Side-chain changes in a minibinder against a Corynebacterium N-acetyltransferase

The methionine that opens the chain of this Corynebacterium N-acetyltransferase lies at one end of the binding site, which continues along the first strand and across neighbouring helices. A 63-residue minibinder was varied against this surface. All structures were modelled, and each gain, loss or retention of binding was computed rather than measured.

Target sequence: MTMLIRLALASDAPALARIRNWAAEESTALFDNTPVTVANRTRWLAEEPVVFVADVDGEVIGYASYGPFRVLTGYRHTVENSVYVLPGNQGAGIGTGLLQTLIAHAEANPDVHRMVVWIESTNEASLALHRRHGFEEKGRLTEVGYKCGRWLDVTILERAC

Starting binder: MLYEIKLYDADGKLIKEEEAENIEETIDRFIKEYFEELKKEGKLKDVQPSFLIEKIPKKGEKQ

Here is the predicted structure of the unmutated complex.
Amino acid sequence: MTMLIRLALASDAPALARIRNWAAEESTALFDNTPVTVANRTRWLAEEPVVFVADVDGEVIGYASYGPFRVLTGYRHTVENSVYVLPGNQGAGIGTGLLQTLIAHAEANPDVHRMVVWIESTNEASLALHRRHGFEEKGRLTEVGYKCGRWLDVTILERAC
Amino acid sequence: MLYEIKLYDADGKLIKEEEAENIEETIDRFIKEYFEELKKEGKLKDVQPSFLIEKIPKKGEKQ
């Protein structure tokens, strides 16, 4: 097994669309059922977001990103993050590598003070991953999402950068 | 499991490498050390780390 963790390139747009659409259509990891096109991800990458990908044996199978937590200017030093890894890729440290690299980038960024994450509350793997990397639970929102035929809670975690 | 873990900068220059069993600990340590060095040099603005992680046989393993 060979794993490469690196910043996303414009050429990664097809893989980023594929992974996000899996999260949107086949999981509760993203509370959005609407797929995106490759062109959509190409435009996103042109905005120069902070995105790291995991390439395993020549295939991009996961990514982590952070961006603005909220649009109002008082929030400009707080980012929120997302981590997605396609199923069948557990246990190789992919999520850990992605999240650690993303956090290190944020810690080095003088514009970033806090990082927040919103995790569907039954996603124990993601909760454990974030807790191991210095995130602390700050709240739980009850039944704020609806997906896969059920109401979903969101757990909110936060860490300093 | 034993891994070869390499950290590269934006230009593809090898910065750190180590054989280790713990990917998580090694990545964390490499990043902290590298970013502290970049901070001292005032170069954090263009940070683009890459990691290459390869599973390798332990001494005495057949694989």

In the starting model, the binder's third strand paired with the target's first, the backbones of binder F51, I53 and K55 hydrogen-bonding to target I5, M3 and M1. Along the binder's first helix, E24, I27, I31 and F35 faced target T96, Q100, A104 and A108, and E24 also hydrogen-bonded to target Q100 and H133. Each design was made from, and compared with, the best design so far.

1. F35D, S50E and E54Q together gave a poorer predicted binder. Helix residue F35 had rested against target A104 and A108, and strand residues S50 and E54 against target R6 and T2, but the variant could not be placed reliably. A carboxylate would suit the alanines poorly, although no one change could be blamed.

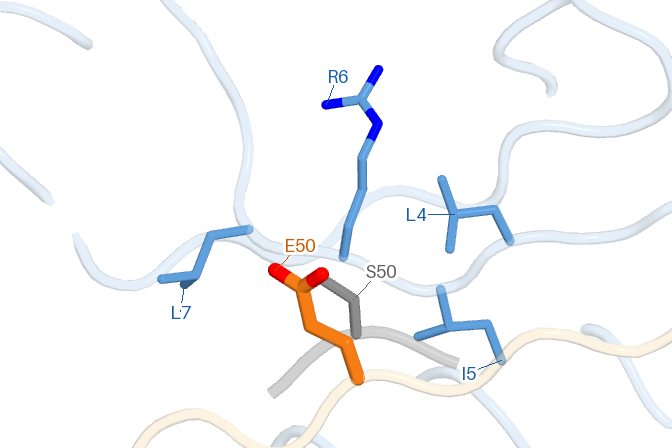
S50E beside target L4, I5, R6 and L7, with the old side chain gray, the new one orange and the target's residues blue. Here and below, any dashes link polar atoms that lie close in one sampled model; the text counts only contacts that most of the models share.

2. With V47F, the design was predicted to bind more tightly. The loop valine had only grazed target H105, whereas phenylalanine lay across target A104, H105 and A108. The small alanines probably left room for a broad nonpolar ring against the helix. F47 was carried forward.

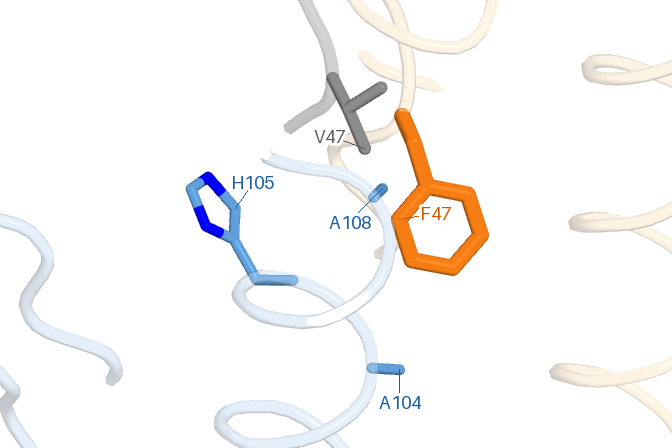
V47F with target A104, H105 and A108.

3. S50E alone weakened predicted binding. Like the serine, the glutamate in the binder's strand lay against target R6, but it formed no salt bridge despite the opposite charges. Binder Y3 also gained contact with target M1. The contacts did not explain the loss.

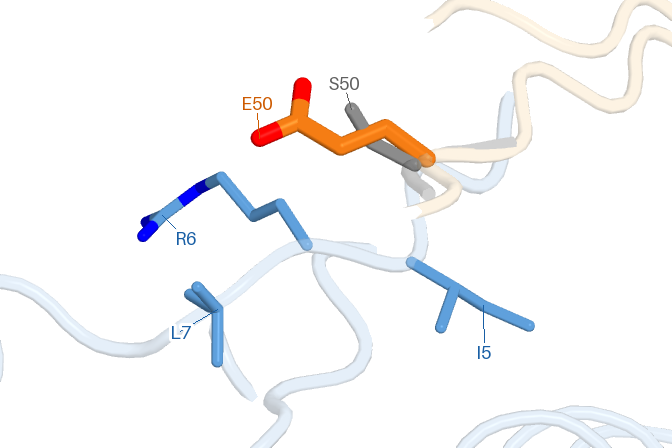
S50E with target I5, R6 and L7.

4. L44G produced a poorer predicted binder. The loop leucine had brushed target A108; glycine made no lasting contact, and binder F35 lost touch with target E107. Removing the side chain may have loosened the loop and the packing around it.

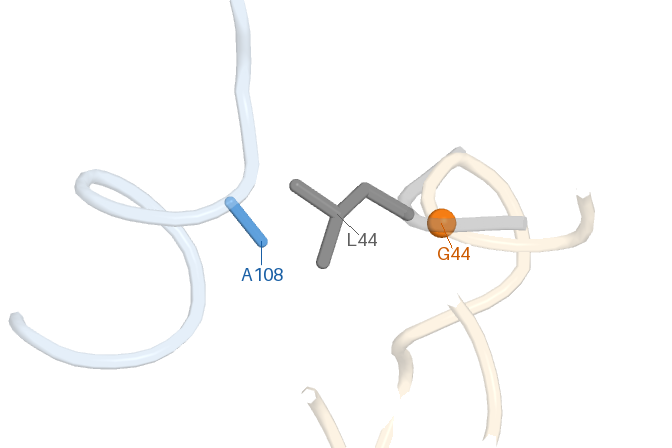
L44G with target A108.

5. The design carrying L44P, L52F and E54L was predicted to bind far more weakly. Proline in the loop still skimmed target A108. In the strand, F52 settled against target T2, where leucine had only brushed target T2, M3 and L4, while L54 gave up T2 for a faint contact with target M1. Binder E24 lost its hydrogen bonds to target Q100 and H133, binder D28 bonded to that histidine instead, and binder S50 left target R6. The disturbance thus reached the binder's helix, but could not be traced to one change.

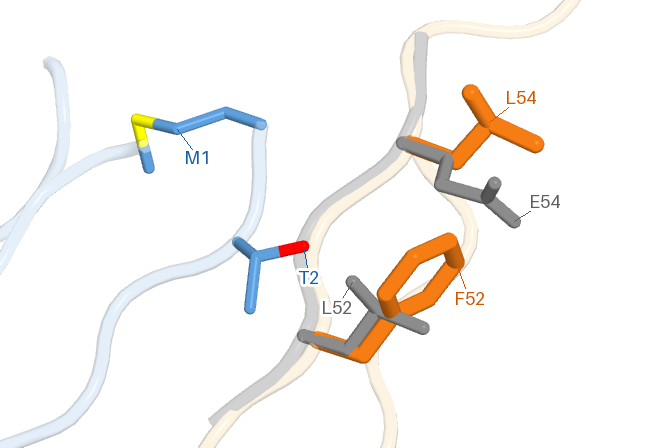
L52F and E54L with target M1 and T2, the old binder laid onto the new pose.

6. F47Y made a much poorer predicted binder. The ring moved from target A104, H105 and A108 to Q100, T101 and A104 as the binder repositioned. Binder F35 gained target A104, and binder F51 gained packing and a backbone bond with target M3, suggesting a slip in strand pairing. Binder E24 lost its hold on target T96, Q100 and H133. The added hydroxyl apparently could not be accommodated where phenylalanine had sat.

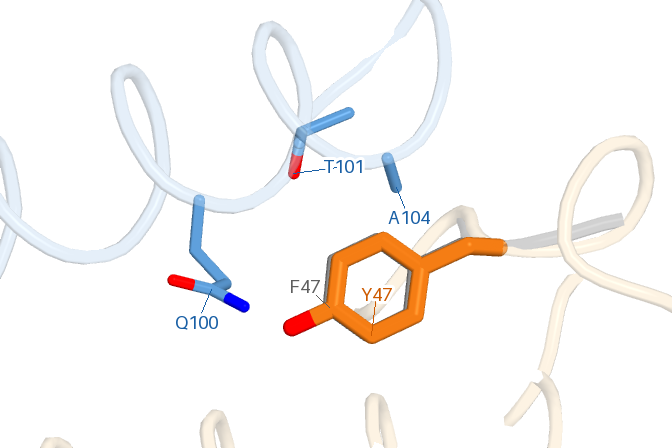
F47Y with target Q100, T101 and A104, the old binder laid onto the new pose.

7. Predicted binding fell sharply with I27A, F47E and K55P, and no dependable complex emerged. Alanine shortened the helix side chain that had met target Q100, glutamate put a charge where the ring had covered target A104, H105 and A108, and proline removed the backbone NH of the residue paired with target M1. Any of these could have contributed.

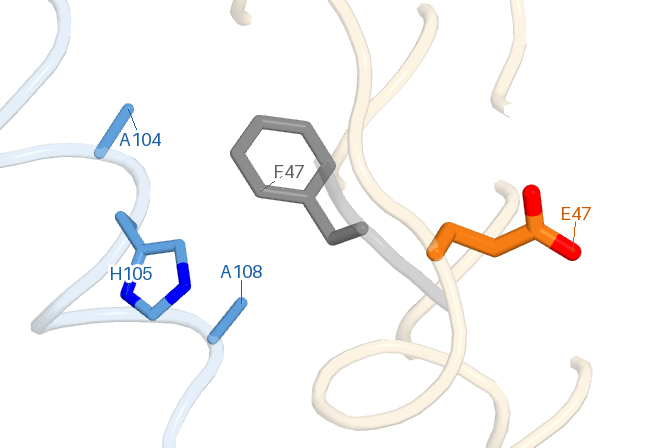
F47E with target A104, H105 and A108, the variant laid onto the earlier design's pose.

8. I27N was a far poorer predicted binder. Isoleucine had pressed against target Q100, but asparagine only grazed target M3, G97 and Q100, and binder K55 lost its backbone bond to target M1. This helix position, near both the target's strand and its helix, seemed to need nonpolar bulk that a small amide could not supply.

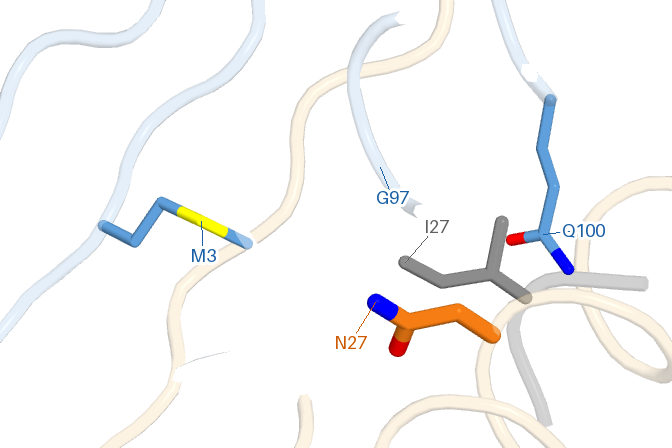
I27N with target M3, G97 and Q100.

9. E54D left predicted binding essentially unchanged. The shorter acid kept the strand's contact with target T2 and added a hydrogen bond to it, while binder L52 came to rest on target L4. The new bond may have done little more than replace bonds to water. E54 was retained.

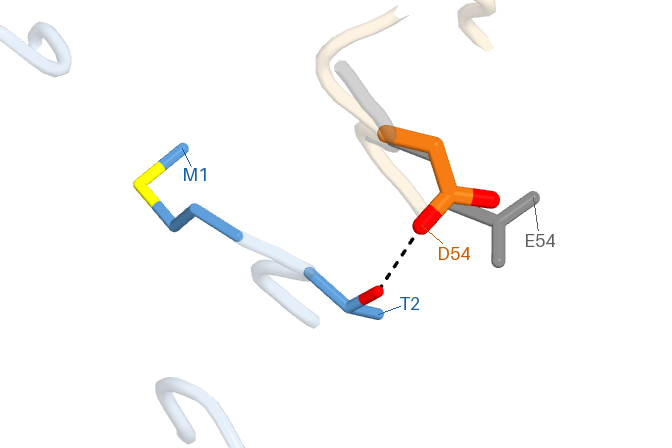
E54D with target M1 and T2.

10. The E25K design was predicted to bind about as well as the best design so far. Neither side chain at this helix position made sustained contact with the target, which probably explained why reversing the charge mattered so little. The change was not kept.

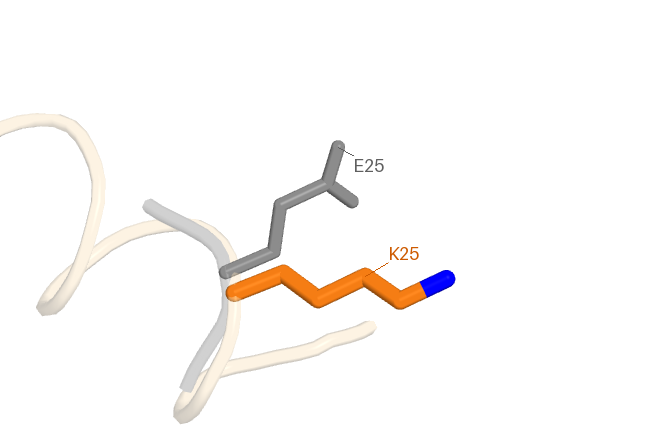
E25K, with no target residue close enough to be drawn.

11. Q48H made no appreciable difference to predicted binding. The loop histidine preserved glutamine's contact with target L7 and also reached target F52. Binder L44 and L52 settled against target A108 and L4, respectively, but binder F47 lost target H105. The gains and the loss may have cancelled, and Q48 stayed.

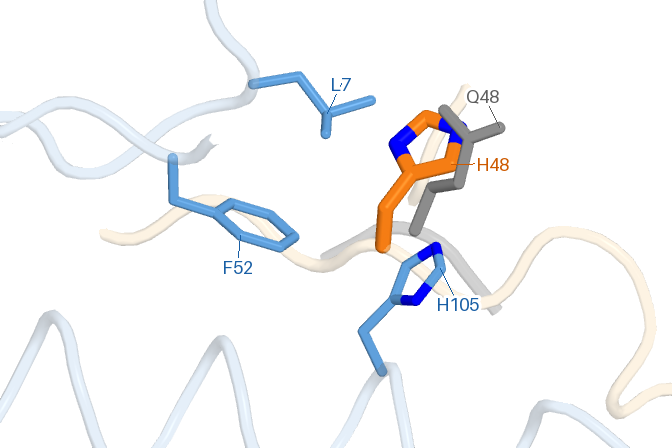
Q48H with target L7, F52 and H105.

12. Combining F35I, F47A and F51R yielded a much poorer predicted binder, with no trustworthy placement. The changes removed the rings that had covered target A104, H105, E107 and A108, and put a charge on the strand residue whose backbone paired with target I5. Loss of nonpolar surface was a plausible cause, though the individual effects were not separated.

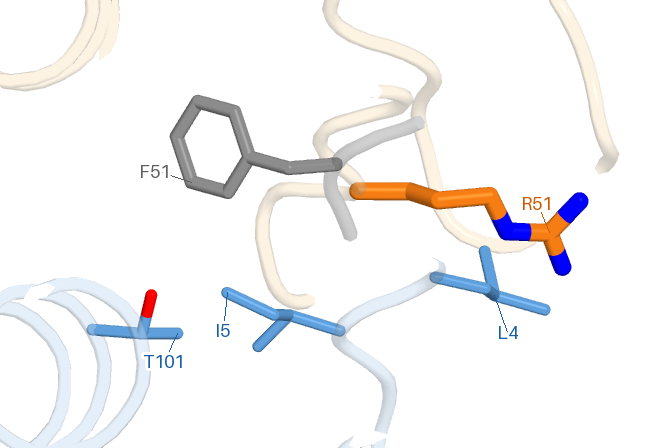
F51R with target L4, I5 and T101, the variant laid onto the earlier design's pose.

13. L44F, Q48V and I53Y likewise gave a design predicted to bind far more weakly. The original residues had lightly touched target A108, leaned on target L7, and both paired and packed with target M3, respectively. The larger rings may have crowded the interface, but the modelled complex was too uncertain to show this.

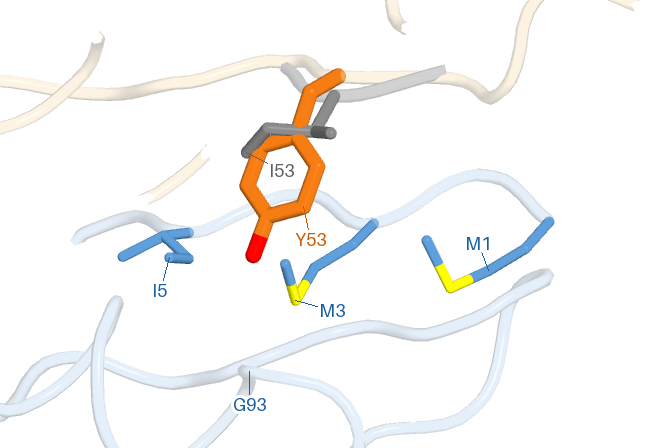
I53Y with target M1, M3, I5 and G93, the variant laid onto the earlier design's pose.

14. A large drop in predicted binding followed I27V, F47D and E54Q, again without a credible binding position. The changes trimmed the side chain facing target Q100, replaced the ring on target A104, H105 and A108 with an acid, and neutralised the residue beside target T2. The result fitted a preference for a nonpolar residue at binder position 47 without isolating it.

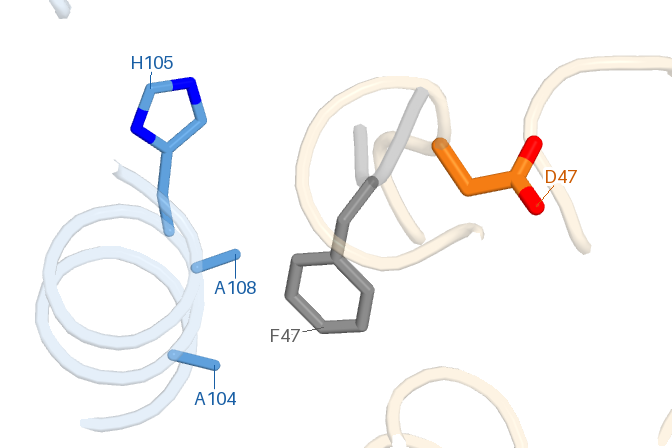
F47D with target A104, H105 and A108.

15. I31L gave a far better predicted binder. Leucine met the same target residues as isoleucine, Q100 and A104, while binder E24 gained packing against target R132 and H133. Leucine branches farther from the backbone and favors helices more, so it may have seated the binder's helix more closely. L31 was carried forward alongside F47.

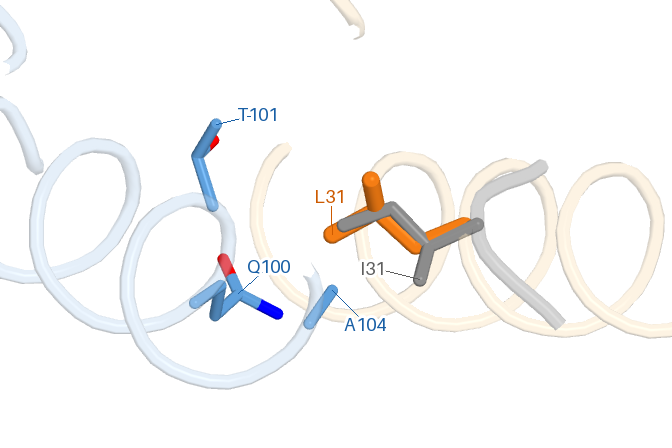
I31L with target Q100, T101 and A104.

16. With T26V, I27L and K55E, the design was predicted to bind more tightly. Helix position 26 stayed clear of the target, while L27 rested on target G97 instead of Q100, a place where the absence of a side chain could leave room for leucine. In the strand, E55 kept the backbone bond to target M1 and also packed against that residue. The changes were kept together, and none could be credited alone.

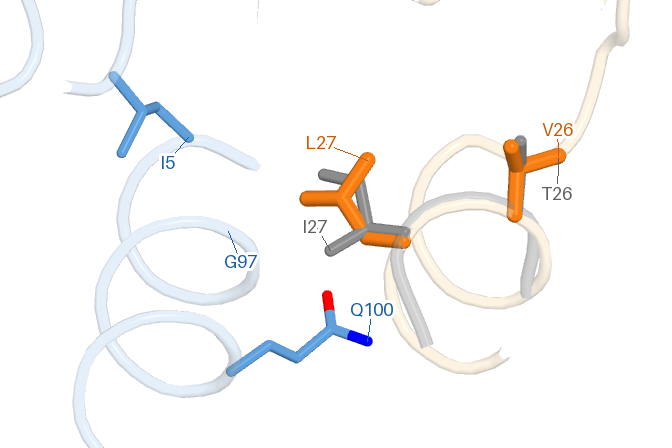
I27L and T26V with target I5, G97 and Q100.

Design 16 was the best overall. It carried T26V, I27L, I31L, V47F and K55E, and was predicted to bind far more tightly than the starting design, with a confidently modelled interface.

Final binder: MLYEIKLYDADGKLIKEEEAENIEEVLDRFLKEYFEELKKEGKLKDFQPSFLIEEIPKKGEKQ

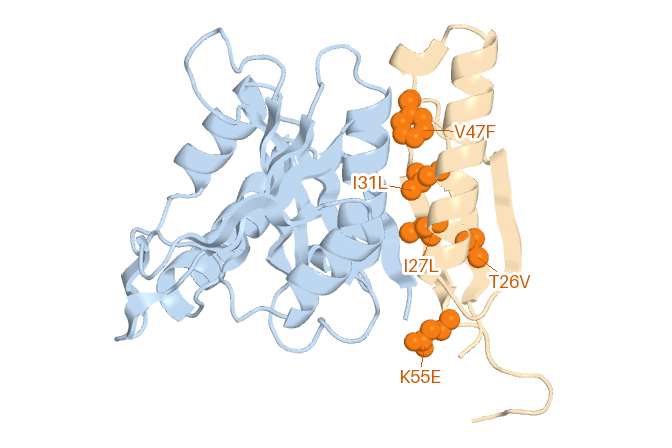
The whole final complex, with the target pale blue, the binder pale orange and the side chains that differ from the start as orange spheres.

The predictions favored a binder that paired with the target's first strand while covering the adjacent helix with nonpolar side chains. Binder positions 51, 53 and 55 supplied backbone bonds to target I5, M3 and M1, with I53 also packing against M3. Against the target's helix, the preferred arrangement had leucine at binder position 31 over Q100 and A104, phenylalanine at 47 over A104, H105 and A108, an aliphatic residue at 27 near G97, and F35 beside E107 and A108. Binder E24, never itself varied, provided the polar anchor, hydrogen-bonding to target Q100 and H133 and forming a salt bridge with target R132 in the final model.

The predictions tolerated binder K25, H48 and D54, but disfavored asparagine at 27, glycine at 44, tyrosine at 47 and glutamate at 50. Acids at 35 or 47 and proline at 55 appeared only in combinations that fared poorly, so the case against them was less direct. Overall, close nonpolar fit at the target's helix was favored over added polar groups.